Shaping a nanobody against a metallo-beta-lactamase domain protein

The target is a metallo-beta-lactamase domain-containing protein from a Latescibacteria bacterium.

Target sequence: MKHMWQQLADGLFMMQDSCLVYALRGPSGTVIVNAGTGEAAEGLEEVADGEVTVLLTHHFRDHSDGALRLAARGALIIAPYWDQEYFLDPEQHFRERQIWNSYDNRWDRFSPVRAIPVDEWAMDYESRQIAGLTWTVVPTPGVTNGACSYVVDHGGRRLAFVGEVICGHGRTGRLAPLQYNYNDLQGA

Starting nanobody: QVQLVESGGGLVQAGGSLRLSCAASGFLGSIYIERWYRQAPGKEREWVAAIIVYDGDRYYADSVKGRFTISRDNAKNTVYLQMNSLKPEDTAVYYCNVKEWGPKGRGSSYWGQGTQVTVSA

The two are predicted to dock like this:
Amino acid sequence: MKHMWQQLADGLFMMQDSCLVYALRGPSGTVIVNAGTGEAAEGLEEVADGEVTVLLTHHFRDHSDGALRLAARGALIIAPYWDQEYFLDPEQHFRERQIWNSYDNRWDRFSPVRAIPVDEWAMDYESRQIAGLTWTVVPTPGVTNGACSYVVDHGGRRLAFVGEVICGHGRTGRLAPLQYNYNDLQGA
Amino acid sequence: QVQLVESGGGLVQAGGSLRLSCAASGFLGSIYIERWYRQAPGKEREWVAAIIVYDGDRYYADSVKGRFTISRDNAKNTVYLQMNSLKPEDTAVYYCNVKEWGPKGRGSSYWGQGTQVTVSA
């Protein structure tokens, strides 16, 4: 299987999966932003040096499902604290969905189908060292209530990874919010 | 206290087979991902194979696909690496690695002490 990492800048790579997946080499490791379906795991050695850390911007499975495959290859997984319920017990979440929760546009329908073994939770506005670079977590709710973006200074520039999201606003509109069209029909 | 006990290494001729075992005990959380790594002299440790305990999905490095099989015995908490069609370049110390998952999101992983595999021409 051939994987198409595209170099965007020195040490910065991107690939198309179910979402855009980014790789950034730092002085002491590599950061992958989002995970798609996990195709990044097949070409990981083409872009990665040292320890690999995955940063997830939100819980939707088209961004997060591949994190399990990357974790199987030894990656550490960091995900937004305020999305944590969707990572911890996705089956319980589906059993407990209720119609009166009218603020749940499409969030339940795109949630993970299997637990993602998150190593650390990203807290709003925190800064931390990852791969030898200073990363800052910026809350950017919209796609999900817990969605966040990751900001890093690298090569004299400030980079922001805001995630690429299929959102229920304008595009999905009023598609049947009562519809169970993804996890129950596909199985676990 | 967590223990990982590896066994099954040894000397084998090229084309031969070995089966490595890693018995895991002492975990308070659930064993979620089990992995094998190897390190040849003068080289960095490299990932070889993984199994996800939740659904049984298995993954392999390109260098071993079709020759190695990872599996586990759930009753014994033991993971295996069946190594067939061995080549001299498979010579390395093989390490087992286990990732625990708990409700607190700690994500701890643990390493065995390694077992030597030597493949002679």

The site joins a helix carrying the target's Leu68, Ala71 and Ala72 to a loop running from Arg114 to Asp119. Its middle is largely nonpolar, with charges at the edges. Both chains are numbered sequentially, so nanobody positions follow no antibody scheme. Every structure and outcome here comes from a computational model, and none is measured. Mutations are always in the binder, and the starting nanobody is the first running best.

1. Problem: Would the binder bind better or worse after mutating isoleucine 52 to methionine, tyrosine 59 to phenylalanine and glycine 107 to arginine? Solution: Far worse, the model predicts. In the starting design, Ile52 rests on the target's Leu68 and Ala72, Tyr59 lies against its Arg69 and Ala72, and Gly107 grazes its Asp119. The variant has no reliable placement, so there are no new contacts to explain the loss.

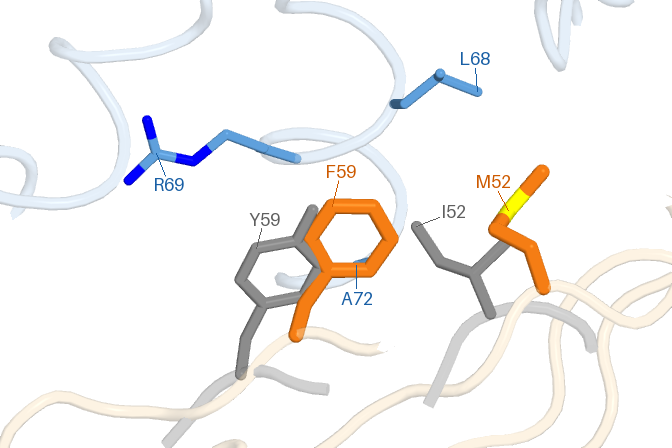
Tyrosine 59 to phenylalanine and isoleucine 52 to methionine near the target's Leu68, Arg69 and Ala72, with old side chains gray, new ones orange and target residues blue. In every panel, a dashed line is a polar contact in that particular model; the description keeps to bonds found in a majority of the models.

2. Problem: If isoleucine 33 to methionine, lysine 99 to glutamate and tryptophan 101 to tyrosine were the only differences from the running best, would binding remain the same? Solution: No, it is predicted to fall sharply. Position 33 leaves the target's helix for its Pro117, and position 101 trades the target's Leu88, Pro117 and Val118 for Ala115. Lys99's salt bridge to the target's Asp119 disappears, and glutamate, plausibly repelled by that acid, finds no lasting partner.

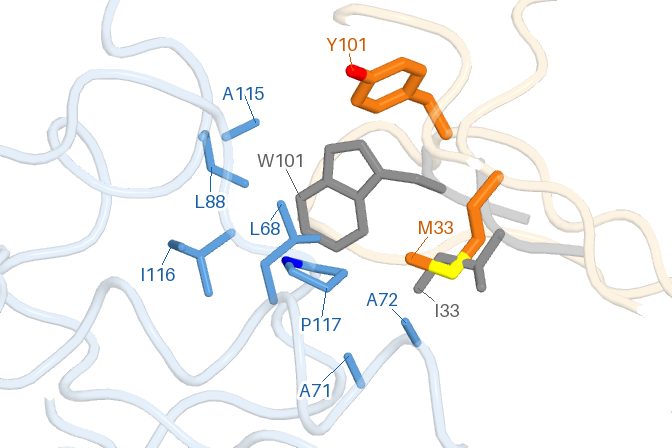
Tryptophan 101 to tyrosine and isoleucine 33 to methionine, with the target's Ala71, Ala72, Leu88, Ala115 and Pro117.

3. Problem: Does mutating isoleucine 31 to leucine, lysine 104 to tyrosine and glycine 107 to serine improve binding to the target? Solution: Yes, binding is predicted to improve. Where glycine only brushed the target's Asp119, Ser107 hydrogen-bonds to it and to the Val118 backbone, and sits against Pro117. A small hydroxyl group suits such an exposed polar edge. Leu31 only skims the target and Tyr104 has no stable contact, so serine is the likeliest contributor, though it is not tested alone. This variant becomes the running best.

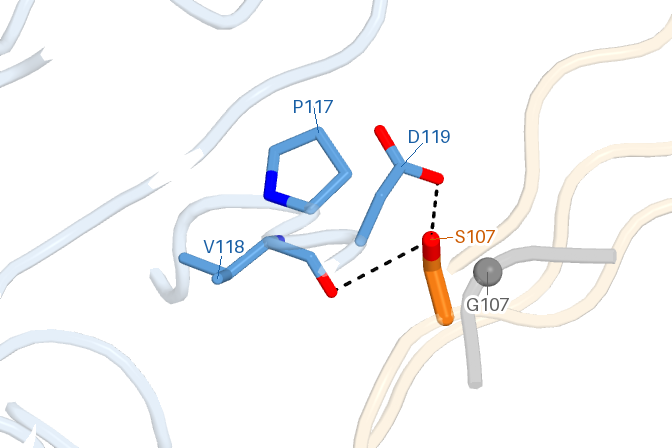
Glycine 107 to serine beside the target's Pro117, Val118 and Asp119.

4. Problem: Would ordering isoleucine 33 to tyrosine, alanine 50 to threonine and glycine 102 to alanine give me a better binder than I have now? Solution: No, a much worse one is predicted. Ile33 and Ala50 both meet the target's Ala72 in the running best, while Gly102 grazes its Leu88. Larger side chains may crowd the helix, but the model cannot place this variant with confidence, so that remains a guess.

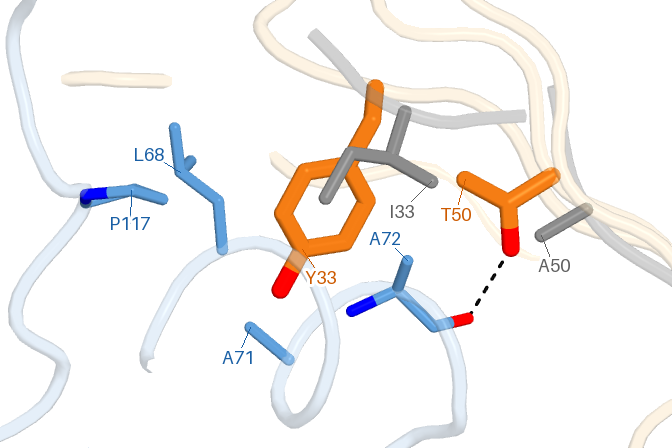
Isoleucine 33 to tyrosine and alanine 50 to threonine near the target's Leu68, Ala71 and Ala72.

5. Problem: Would one anticipate the variant with isoleucine 33 to valine, lysine 99 to glutamine and serine 107 to phenylalanine to bind less well than the running best? Solution: Yes, weaker binding is predicted. The binder shifts, and the shorter Val33 keeps the target's Ala72 but loses Leu68 and Ala71. Neutral Gln99 cannot form the salt bridge to the target's Asp119. Phe107 gives up serine's hydrogen bonds to lie on the target's Leu88 and Ala115 through Pro117, and this nonpolar contact apparently fails to cover the losses.

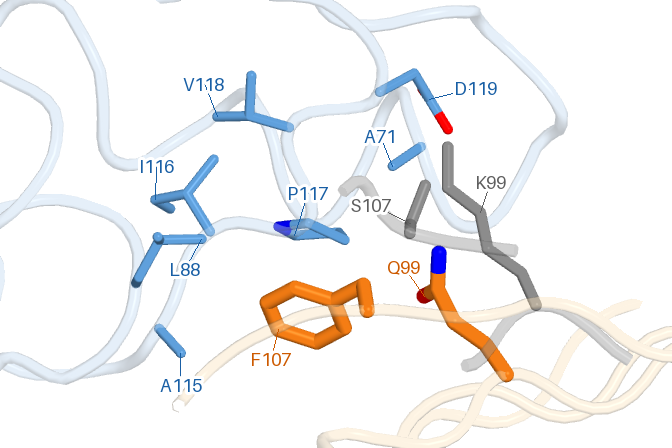
Serine 107 to phenylalanine and lysine 99 to glutamine, with the target's Leu88 and Ala115 through Asp119.

6. Problem: Would the binder bind better or worse after mutating tyrosine 54 to tryptophan, lysine 99 to arginine and glycine 105 to phenylalanine? Solution: Much worse, by prediction. Tyr54 had leaned on the target's Arg114, Lys99 had paired with its Asp119, and Gly105 had brushed its Leu88. Arginine preserves the charge at 99, but all three side chains grow, and without a trustworthy pose the cause stays open.

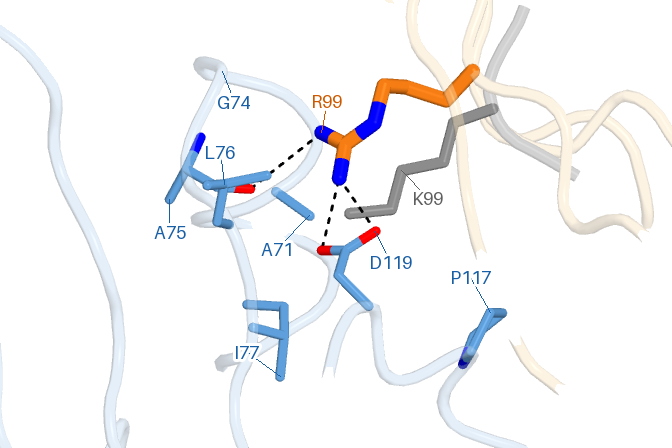
Lysine 99 to arginine near the target's Leu76, Pro117 and Asp119.

7. Problem: If isoleucine 33 to phenylalanine, tyrosine 54 to isoleucine and tyrosine 59 to asparagine were the only differences, would binding remain the same? Solution: No, a large decrease is predicted. Phe33 keeps isoleucine's partners on the target's helix. Ile54, however, lets go of the target's Arg114, and Asn59 only skims the surface where tyrosine covered Arg69 and Ala72. Flat rings lie well against arginine side chains, so removing both may be costly.

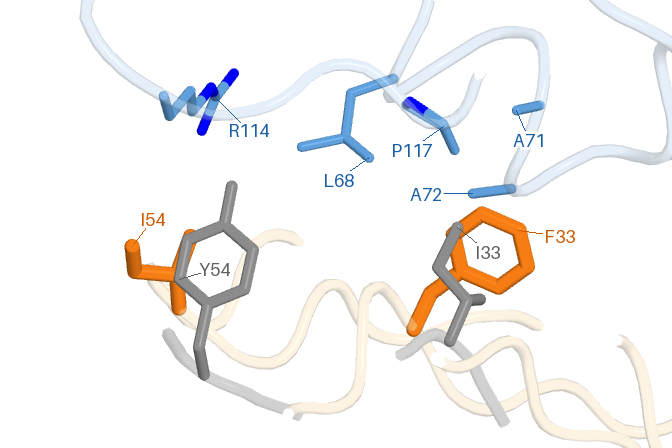
Isoleucine 33 to phenylalanine and tyrosine 54 to isoleucine, with the target's Leu68, Ala71, Ala72 and Arg114.

8. Problem: Does mutating arginine 35 to lysine, tyrosine 59 to tryptophan and glycine 102 to leucine improve binding? Solution: No, it makes predicted binding far worse. Trp59 retains the target's Arg69 and Ala72, and Leu102 finds no steady partner. Arg35 had hydrogen-bonded to the backbone of the target's Ala71 and pressed on Ala72, whereas the shorter lysine hardly reaches them. The binder's Ile52 also loses that alanine, suggesting a looser hold on the helix.

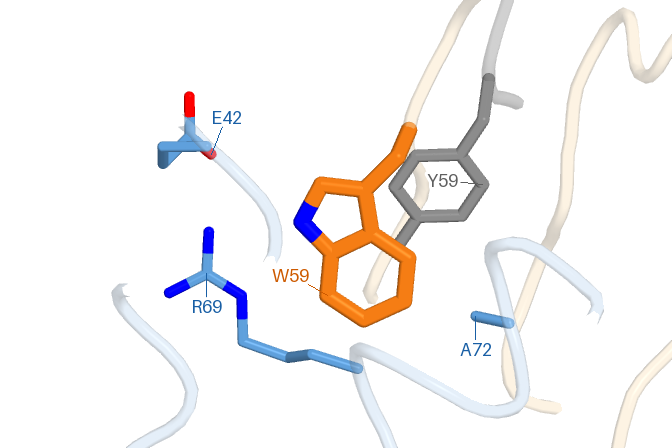
Tyrosine 59 to tryptophan beside the target's Glu42, Arg69 and Ala72.

9. Problem: Would ordering arginine 35 to tyrosine, tryptophan 101 to tyrosine and glycine 102 to histidine give me a better binder? Solution: Yes, a better one is predicted. Tyr35 preserves the hydrogen bond to the target's Ala71 backbone and covers Ala72 and Gly74, small residues that leave room for a ring. The binder shifts, with position 101 moving from the target's Leu68 and Ala115 through Pro117 to Pro117 through Asp119. His102, like glycine, only grazes the target's Leu88. Tyr101 also appeared in variant 2, so its companions evidently matter. All three mutations join the running best.

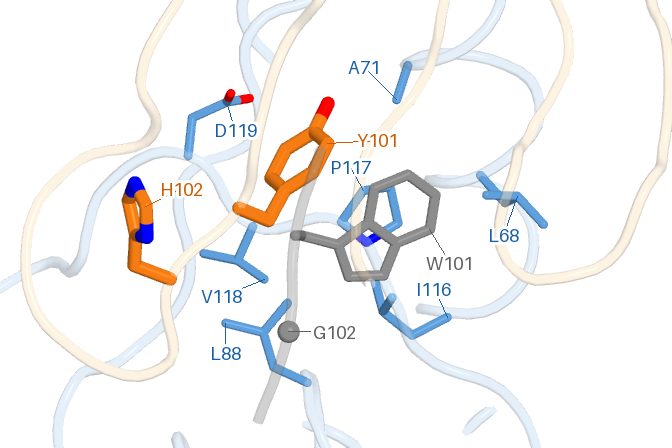
Tryptophan 101 to tyrosine and glycine 102 to histidine, with the target's Leu88, Pro117, Val118 and Asp119.

10. Problem: Would one anticipate the variant with tyrosine 54 to serine, glycine 105 to phenylalanine and arginine 106 to glutamine to bind less well? Solution: Yes, the model anticipates weaker binding. Tyr54 now rests on the target's Ala115 and hydrogen-bonds to its backbone, and serine, probably too short, does neither. Phe105 loses glycine's backbone hydrogen bond to the target's Trp121. Gln106 still touches the target's Glu120 but lacks the charge for arginine's salt bridge. Any of these losses could contribute.

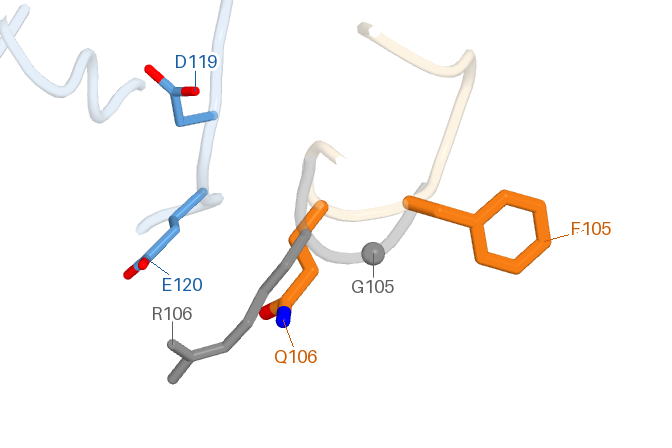
Arginine 106 to glutamine and glycine 105 to phenylalanine near the target's Asp119 and Glu120.

11. Problem: Would the binder bind better or worse after mutating isoleucine 33 to leucine, lysine 99 to tyrosine and glycine 105 to leucine? Solution: Far worse, according to the prediction. In the running best, Ile33 spans the target's Ala71 and Pro117, Lys99 pairs with its Asp119, and Gly105 bonds to its Trp121. Tyrosine cannot make that salt bridge, but no dependable pose emerges to show what matters.

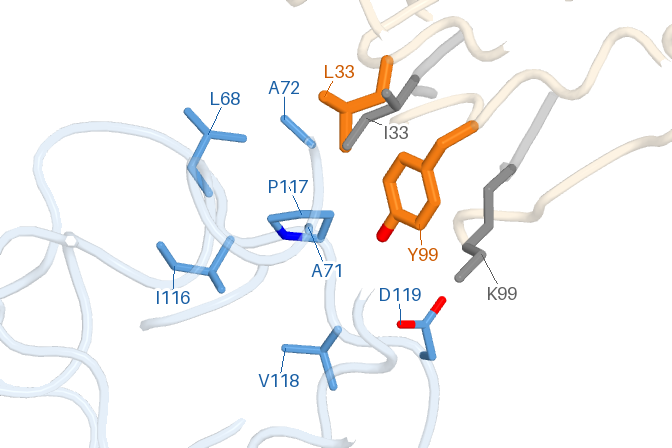
Isoleucine 33 to leucine and lysine 99 to tyrosine, with the target's Ala71, Pro117 and Asp119.

12. Problem: If isoleucine 52 to tyrosine, proline 103 to leucine and glycine 105 to arginine were the only differences, would binding remain the same? Solution: No, it is predicted to increase. Ile52 touched only the target's helix, whereas Tyr52 reaches from Leu68 across to Ala115 and Pro117 and hydrogen-bonds to the Ala115 backbone. Leu103 settles against the target's Gln84, Glu85 and Leu88, where proline made only glancing contact. Arg105 keeps the backbone bond to the target's Trp121. The broader coverage plausibly explains the gain, and this variant becomes the running best.

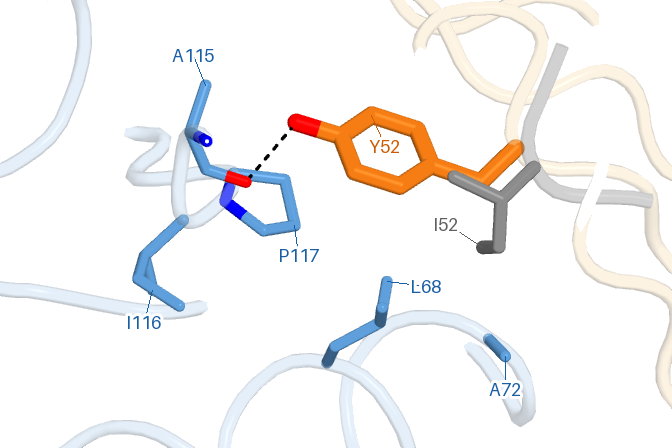
Isoleucine 52 to tyrosine among the target's Leu68, Ala72, Ala115 and Pro117.

13. Problem: Does mutating alanine 50 to phenylalanine, tyrosine 54 to leucine and tyrosine 101 to phenylalanine improve binding? Solution: No, predicted binding is much worse. Phe101 keeps the same partners, while Leu54 loses the target's Arg114 and the hydrogen bond to Ala115. Phe50 adds the target's Leu68 to its Ala72 contact, but Ile33 and Tyr52 lose their respective contacts with the target's Ala71 and Pro117. The added bulk may be displacing its neighbours.

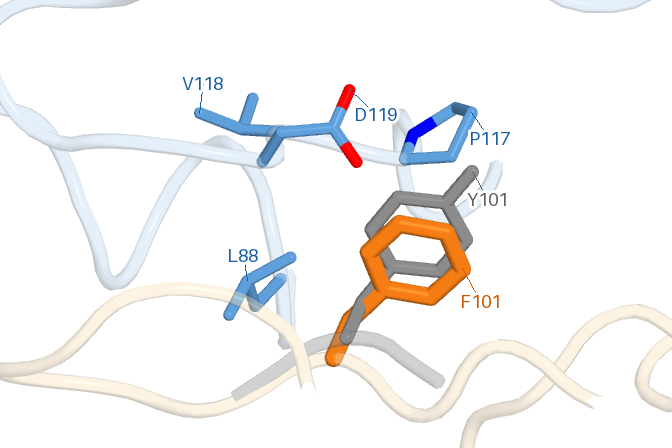
Tyrosine 101 to phenylalanine beside the target's Pro117, Val118 and Asp119.

14. Problem: Would ordering aspartate 55 to leucine, lysine 99 to leucine and arginine 105 to serine give me a better binder? Solution: No, a far worse one is expected. Asp55 and Lys99 had formed salt bridges with the target's Arg114 and Asp119, which leucine cannot do. Arg105 had bonded through its backbone, which serine could in principle preserve. Lost charge pairing is a reasonable suspect, although the variant's placement is too uncertain to confirm it.

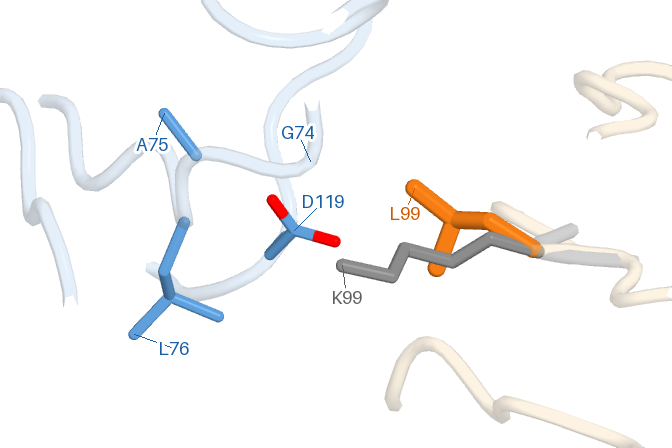
Lysine 99 to leucine, laid onto the running best's pose, near the target's Leu76 and Asp119.

15. Problem: Would one anticipate the variant with leucine 31 to phenylalanine, aspartate 57 to histidine and serine 107 to arginine to bind less well? Solution: Yes, much weaker binding is predicted. Phe31 extends from the target's Leu88 to Ala115 and Pro117, and Arg107 replaces serine's side-chain hydrogen bond to the target's Asp119 with a salt bridge. However, His57 loses aspartate's salt bridge to the target's Arg114, and Ile33, Tyr52 and Tyr59 each shed contact. Those central losses seem to outweigh the additions.

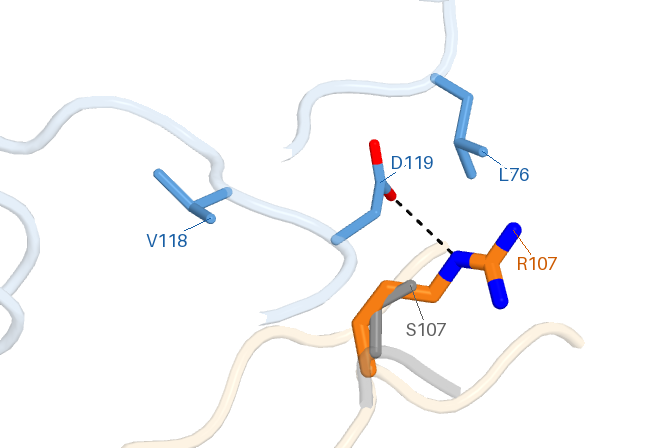
Serine 107 to arginine beside the target's Leu76, Val118 and Asp119.

16. Problem: Would the binder bind better or worse after mutating tyrosine 52 to arginine, tyrosine 54 to histidine and arginine 106 to lysine? Solution: Far worse, the model predicts. Arg52 keeps the hydrogen bond to the target's Ala115 but no longer covers that residue or Pro117, and it brings a positive charge close to the target's Arg114. His54 loses tyrosine's hold on the target, while Lys106 still meets its Glu120. Repulsion and lost ring packing probably both contribute.

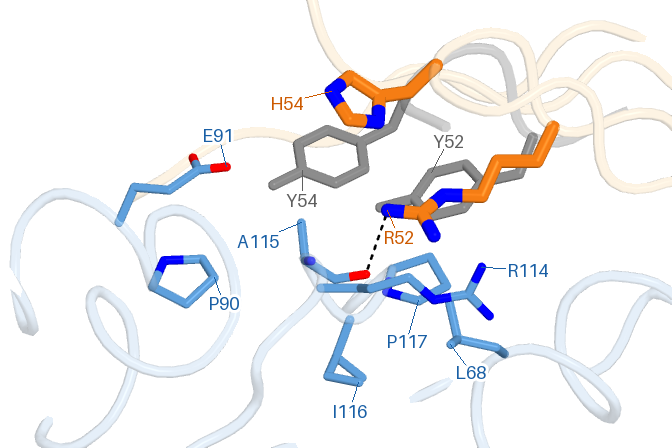
Tyrosine 52 to arginine and tyrosine 54 to histidine, with the target's Leu68, Arg114, Ala115 and Pro117.

The best design is variant 12, which also carries the mutations of variants 3 and 9. It is predicted to bind far better than the start, with a confidently modelled interface.

Final sequence: QVQLVESGGGLVQAGGSLRLSCAASGFLGSLYIEYWYRQAPGKEREWVAAIYVYDGDRYYADSVKGRFTISRDNAKNTVYLQMNSLKPEDTAVYYCNVKEYHLYRRSSSYWGQGTQVTVSA

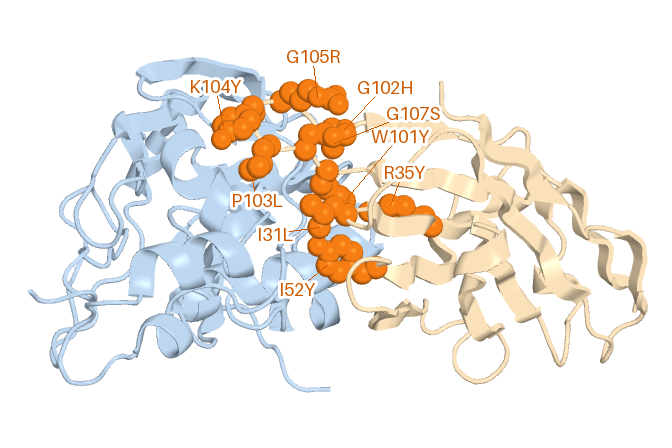
The final complex, with the target pale blue, the binder pale orange and side chains that differ from the start as orange spheres.

What does this target want? Mutations came in groups, so preferences at single positions are inferences. In the nonpolar middle, the predictions favor tyrosines at binder positions 35, 52 and 54, which combine packing with hydrogen bonds to the backbone of the target's Ala71 or Ala115. The binder's Ile33, Trp47, small Ala50 and Tyr59 complete the cover of the helix, and its Tyr101 lies along the loop.

At the edges, the predictions favor complementary charge: the binder's Asp55 and Asp57 facing the target's Arg114, and Lys99 with a small, polar Ser107 facing its Asp119. The binder's Leu31, Leu103 and Tyr104 cover the target's helix around Gln84 and Leu88, while the backbone at 102 and 105 bonds to its Trp121.

The predictions argue against a positive charge at binder position 52, extra bulk at 50 and removing the salt bridges. Every variant that replaces Ile33, Tyr54, Tyr59 or Lys99 also fares worse, even when the substitution looks conservative.